Reading a nanobody interface, mutation by mutation

The starting design is a nanobody that rests its CDR2 loop across helices and strands of its target, an ABM domain-containing protein from Glomerellales. All structures and outcomes here are computed predictions, untested by experiment.

Target: MGTDQIDLVAIITPKKGQTERFLSLFAACAAHAEKSEPGTLRYRIHRGKRDETSGAEELVVCETYENAAALQTHLAGAHVKAMVGEIEAGTLTENVKVIHVTPGAGYERARF

Starting nanobody: QVQLVESGGGLVQAEGSLRLSCLVSGDVSLFSEWGWYRQAPGKQREFVARIFLDLLKVYADSVRGRFTISKDNSKKTLYLQMGSLQPEDTAVYYCRLENRGTYWGQGTQVTVSS

Numbering is sequential along each chain. In CDR2, Leu53, Leu55 and Leu56 cover the target's helical Leu75, Val84 and Ile87, while Lys57 and Tyr59 lie against its Glu88. On the target's strands, Val98 meets the binder's Phe52, Asn95 and the Val96 backbone hydrogen-bond to the binder's Arg50, and Lys97 forms a salt bridge with CDR1's Glu33. Each variant is compared with the template, the best design so far.

Would Leu53→Ile with Leu55→Lys, both in CDR2, make a stronger or weaker candidate for binding?

Result: Much weaker, by prediction, with no reliable placement on the target. Both leucines cover the target's Leu75, so a charge or a changed shape may disrupt this hydrophobic patch. The template stays.

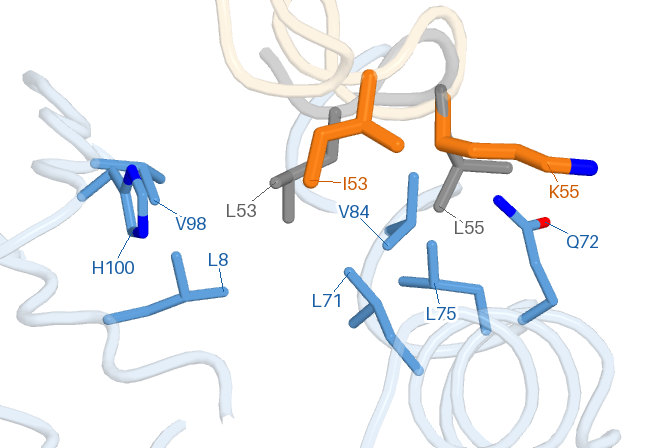
Leu53→Ile and Leu55→Lys near the target's Leu75 and Val84, with old side chains gray, new ones orange and target residues blue. Each close-up shows one of several predicted models, with close polar atoms joined by dashes; the text goes by what most predictions agree on, which may be fewer bonds.

What do Ser32→Tyr in CDR1 and Arg50→Trp and Lys57→Ile in CDR2 do to target engagement?

Result: Far weaker engagement is predicted, and the binding position becomes uncertain. Ser32 has no stable contact to lose, but tryptophan cannot reproduce arginine's hydrogen bonding, and isoleucine removes a positive charge beside the target's Glu88. Any of the three could be responsible.

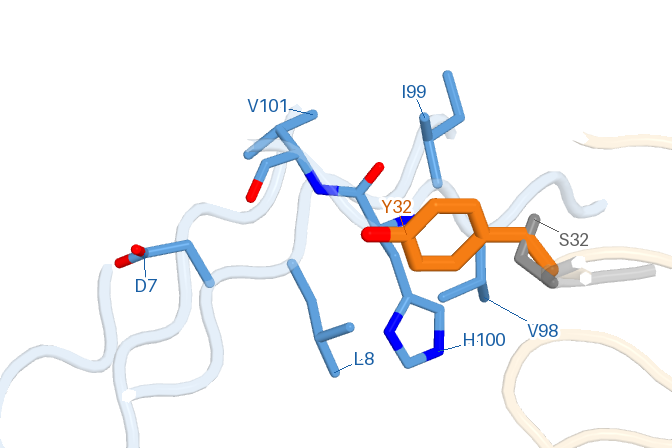
Ser32→Tyr overlaid on the template's pose, near the target's Leu8, Val98 and His100.

Do Phe52→Trp and Lys57→Arg in CDR2, with Arg100→Glu in CDR3, improve affinity?

Result: No, predicted affinity is poorer. Trp52 adds the target's Leu8 to the existing Val98 contact, Arg57 still meets its Glu88, and binder position 100 stays unengaged. These contacts leave the decline unexplained.

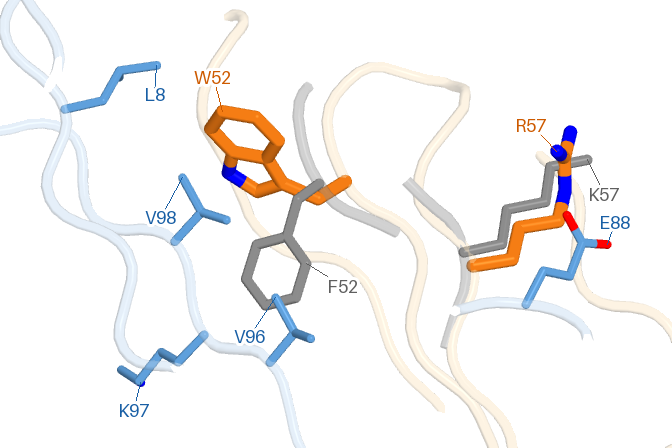
Phe52→Trp and Lys57→Arg with the target's Leu8, Glu88 and Val98.

Is Tyr59→His in CDR2 with Asn99→Gly in CDR3 a gain or a loss for binding?

Result: A large predicted loss. His59 gives up tyrosine's contact with the target's Glu88, perhaps for lack of reach, although the binder's Lys57 gains a backbone hydrogen bond there. Gly99, replacing an unengaged residue, only grazes the target's His100.

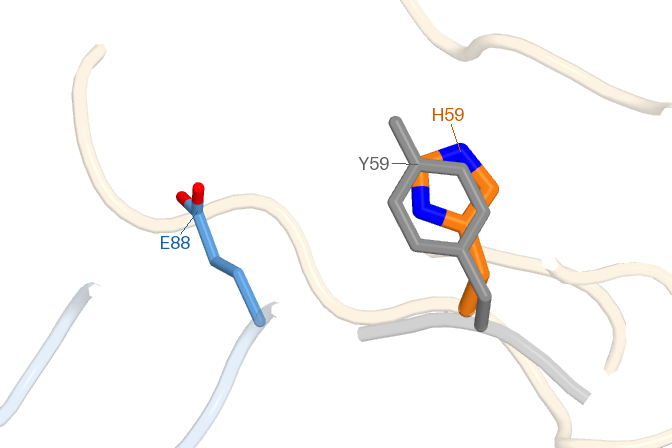
Tyr59→His beside the target's Glu88.

Would Val28→Ile in CDR1 with Phe52→Leu in CDR2 bind more strongly or more weakly?

Result: Neither; it is predicted to be equivalent, and the template stays. Position 28 remains unengaged. Leu52 only brushes the target's Val96 and Val98, but the binder's Leu56 now reaches Val96, possibly compensating for the missing ring.

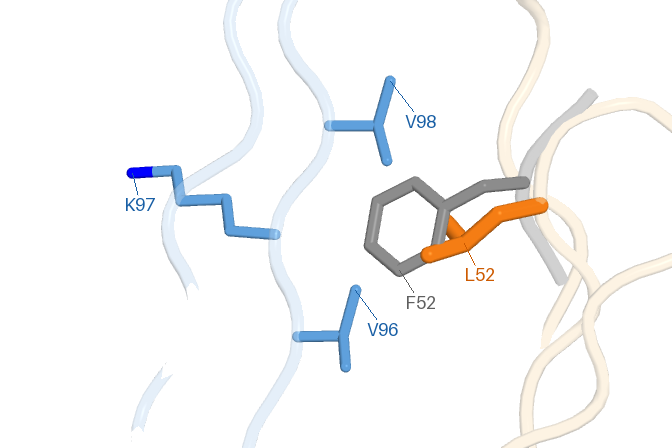
Phe52→Leu beside the target's Val96, Lys97 and Val98.

How does engagement respond to Leu30→Ile in CDR1 and Leu55→Ile in CDR2?

Result: It is predicted to strengthen, and this variant becomes the template. Position 30 has no lasting contact either way, while Ile55 keeps the target's Leu75 and loses its Val84. The contacts do not account for the gain.

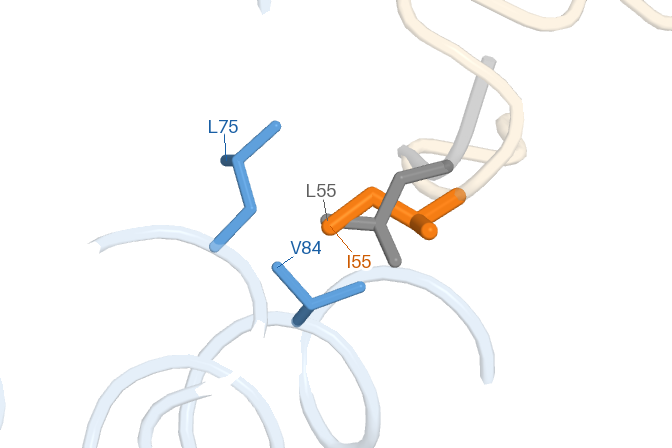
Leu55→Ile with the target's Leu75 and Val84.

Do Ile55→Arg and Leu56→Met in CDR2 give better affinity than the new template has?

Result: No, predicted affinity is much poorer. Arg55 still lies on the target's Leu75, and Met56 trades its Ile87 for Val84 and Val96. The binder's Asp61 even gains a salt bridge to the target's Lys15. As with lysine earlier, a charge at 55 may suit this nonpolar surface poorly.

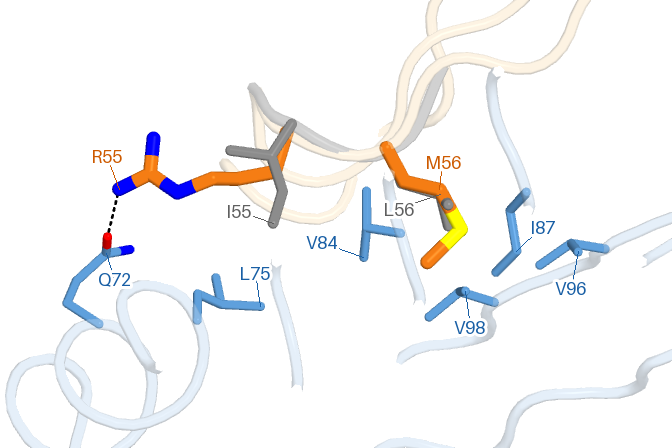
Ile55→Arg and Leu56→Met with the target's Leu75, Val84, Ile87 and Val96.

Are Arg50→Lys and Leu56→Pro, both in CDR2, a gain or a loss?

Result: A large loss in predicted binding. Lys50 retains both hydrogen bonds, and Pro56 still touches the target's Ile87. Elsewhere, Leu53 leaves the target's Leu75, Tyr59 leaves its Glu88, and framework Arg64 loses a hydrogen bond to the Glu88 backbone, while Lys57 gains one. Proline's constrained backbone may be reshaping the loop.

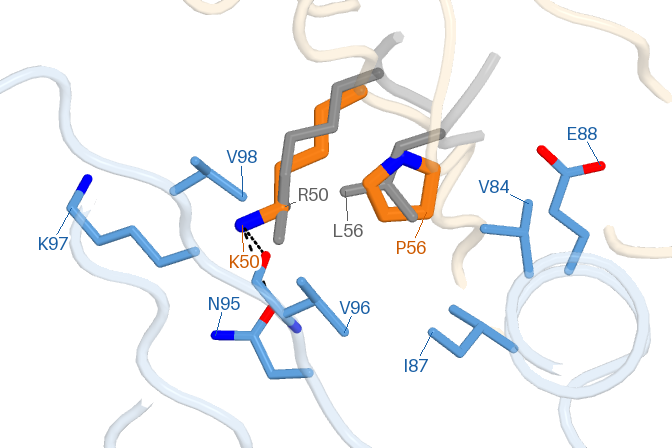
Arg50→Lys and Leu56→Pro with the target's Ile87, Asn95 and Val96.

Would Leu53→Thr with Tyr59→Arg in CDR2 be a stronger or weaker candidate?

Result: Much weaker, as modelled. Both contacts fade, Thr53's with the target's Leu75 and Arg59's with its Glu88. Threonine offers less nonpolar surface, and opposite charge apparently does not ensure a fit against glutamate.

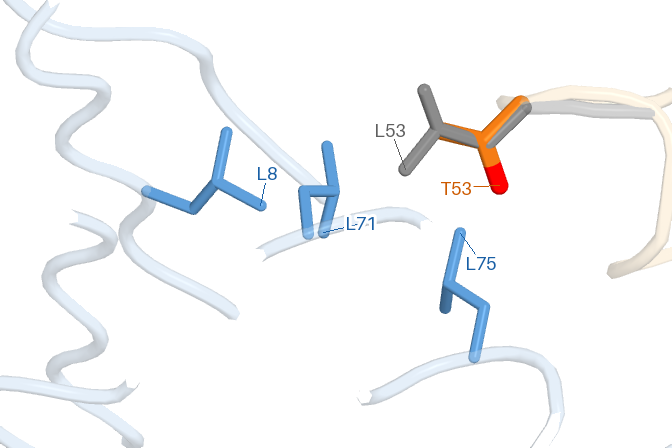
Leu53→Thr near the target's Leu8, Leu71 and Leu75.

What follows for engagement from Phe52→Leu and Leu56→Ile in CDR2?

Result: Stronger engagement is predicted, and both mutations join the template. Position 52 moves from the target's Val98 to Val96, and position 56 from its Ile87 to Val84. The binder's Leu53 now also reaches the target's Leu8 and Val98, suggesting that the hydrophobic cluster fits better as a whole.

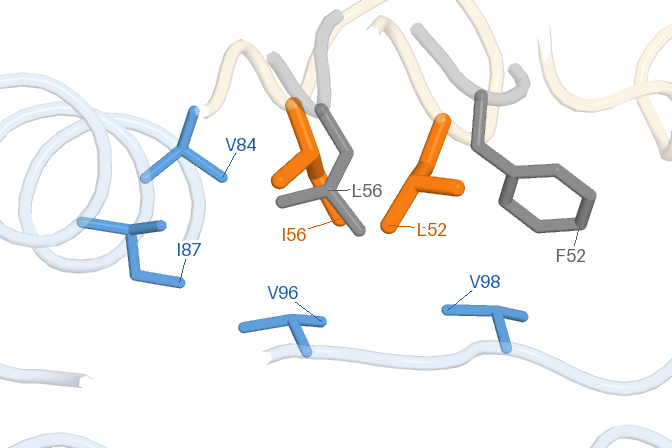
Phe52→Leu and Leu56→Ile with the target's Val84, Ile87, Val96 and Val98.

Do Phe31→Gln in CDR1 and Arg50→Ile and Leu52→Glu in CDR2 raise affinity?

Result: No, predicted affinity falls sharply, and no dependable pose emerges. In the template, Phe31 nestles among the target's Ile6, Leu8, Leu71 and His100, and Leu52 covers its Val96. Both become polar while position 50 loses its hydrogen-bonding group, so all three are plausible mismatches.

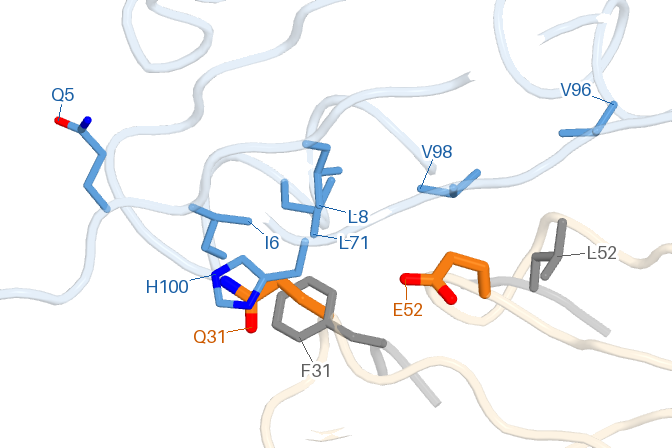
Phe31→Gln and Leu52→Glu near the target's Ile6, Leu8, Val96 and His100.

Would you count Ile56→Thr with Tyr59→His in CDR2 as a gain or a loss?

Result: A large predicted loss of binding. Thr56 still meets the target's Val84, but the nanobody shifts, and both His59 and Lys57 come away from the target's Glu88. Histidine again fails to hold tyrosine's contact.

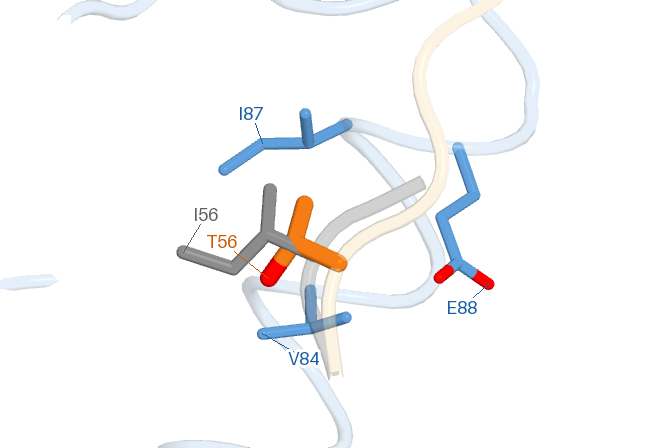
Ile56→Thr with the target's Val84, Ile87 and Glu88.

Would Phe31→Leu in CDR1 with Leu53→Ala in CDR2 bind more strongly or more weakly?

Result: Far more weakly, by prediction, with no settled position on the target. Both side chains shrink where the originals share the target's Leu8, which may leave that patch underfilled.

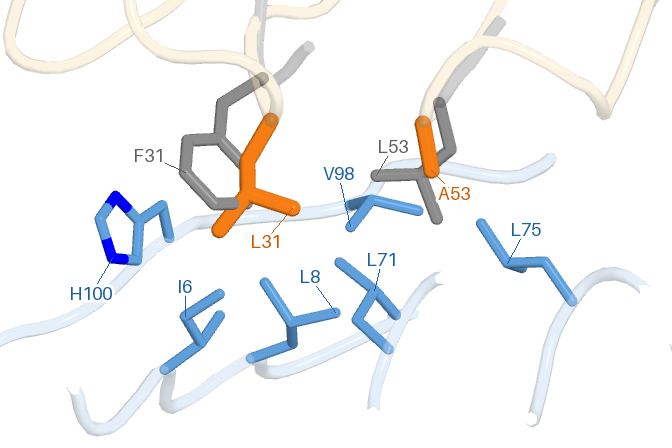
Phe31→Leu and Leu53→Ala near the target's Leu8, Leu75, Val98 and His100.

What do Arg50→His and Leu53→Asp in CDR2 mean for engagement?

Result: It is expected to weaken greatly. His50 loses both hydrogen bonds. Asp53 hydrogen-bonds to the target's His100 but abandons its Leu8, Leu75 and Val98, and the binder's Phe31 leaves the target's Ile6 and Leu8. Extra packing by Leu52 and Ile56 apparently cannot compensate.

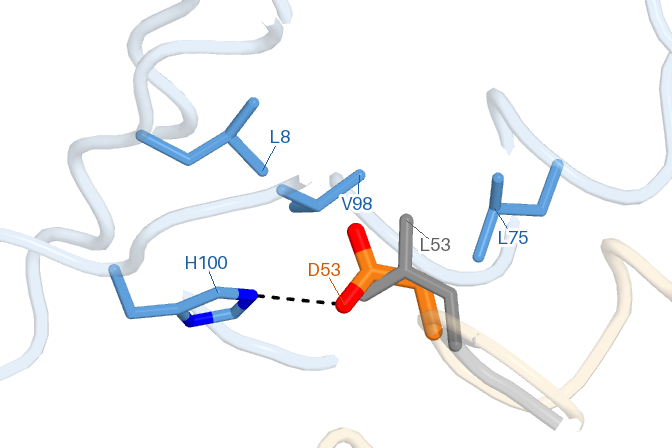
Leu53→Asp with the target's Leu8, Leu75, Val98 and His100.

Do Phe31→His in CDR1 and Leu53→Val in CDR2 improve affinity?

Result: No, predicted affinity is far poorer. His31 keeps only the target's His100, and Val53 merely skims its Leu75, Val98 and His100. Valine is hydrophobic but probably too short here.

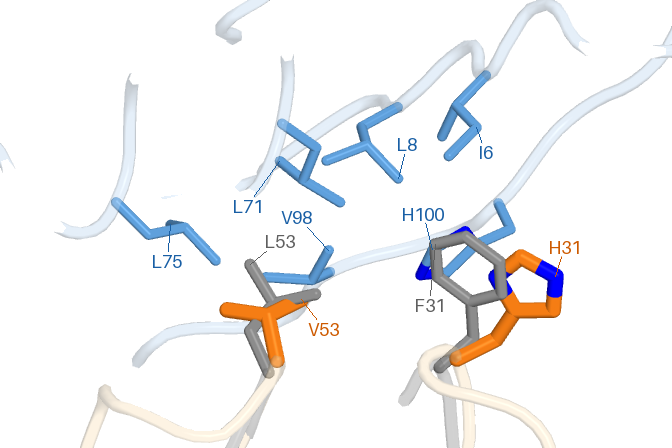
Phe31→His and Leu53→Val near the target's Leu8, Leu75, Val98 and His100.

Is Phe31→Leu in CDR1 with Ile55→Val in CDR2 a gain or a loss?

Result: Predicted binding is about level, so the template stays. Leu31 keeps only the target's His100, and Val55 only its Leu75. The binder's Asp61 pairs with the target's Lys15 but also nears its like-charged Glu94. Leu31 being tolerated here points to Ala53 as the likelier problem in their earlier pairing.

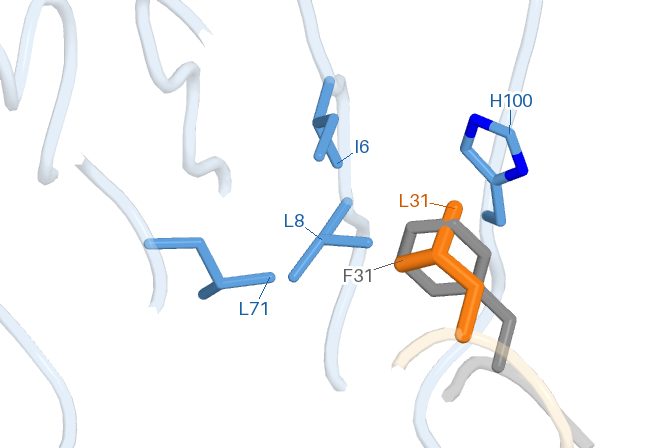
Phe31→Leu with the target's Ile6, Leu8, Leu71 and His100.

Would Ser32→Asp and Glu33→Asp in CDR1, with Val58→Leu in CDR2, make a stronger or weaker candidate?

Result: Stronger, by prediction, and it becomes the template. Positions 32 and 33 have no stable contact before or after, the starting salt bridge having already gone. Val58 just grazes the target's Ile87, whereas the longer Leu58 settles against its Val96. That packing may help, though the mutations are not tested separately.

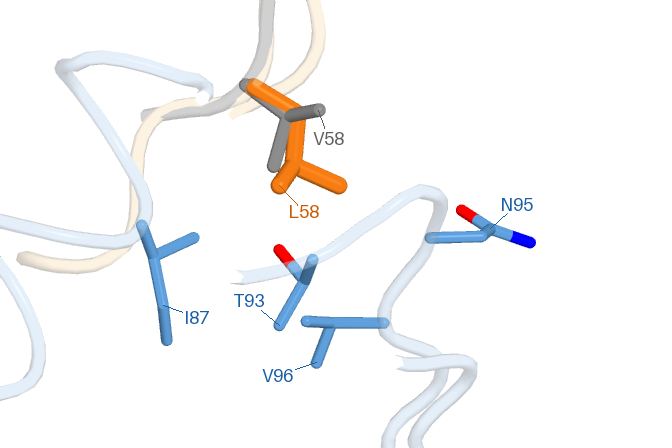
Val58→Leu with the target's Ile87, Asn95 and Val96.

This last variant is the best overall and is predicted to bind far better than the start. It carries Leu30→Ile, Ser32→Asp, Glu33→Asp, Phe52→Leu, Leu55→Ile, Leu56→Ile and Val58→Leu.

Final nanobody: QVQLVESGGGLVQAEGSLRLSCLVSGDVSIFDDWGWYRQAPGKQREFVARILLDIIKLYADSVRGRFTISKDNSKKTLYLQMGSLQPEDTAVYYCRLENRGTYWGQGTQVTVSS

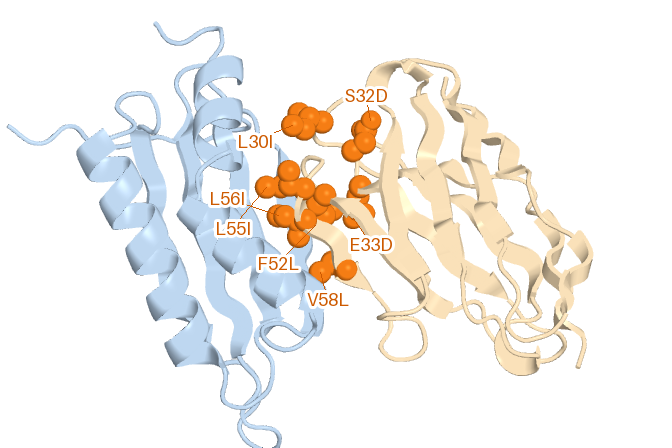
The final complex, with the target pale blue, the binder pale orange and side chains that differ from the start as orange spheres.

The predictions favor a binder that covers this target's hydrophobic surface with well-fitting aliphatic side chains: Leu53 across its Leu8, Leu75 and Val98, Ile55 and Ile56 along its Leu75, Val84 and Ile87, and Leu52 and Leu58 on its Val96. The binder's Phe31 extends that coverage, although leucine can be tolerated there. At the edges, they favor keeping Arg50 to hydrogen-bond with the target's Asn95 and Val96 backbone, and Lys57, Tyr59 and Arg64 around its Glu88.

They disfavor shortened or polar side chains at binder position 53, positive charge at 55, proline or threonine at 56, and replacing Arg50 or Tyr59. Because every variant combines mutations, these preferences are inferences.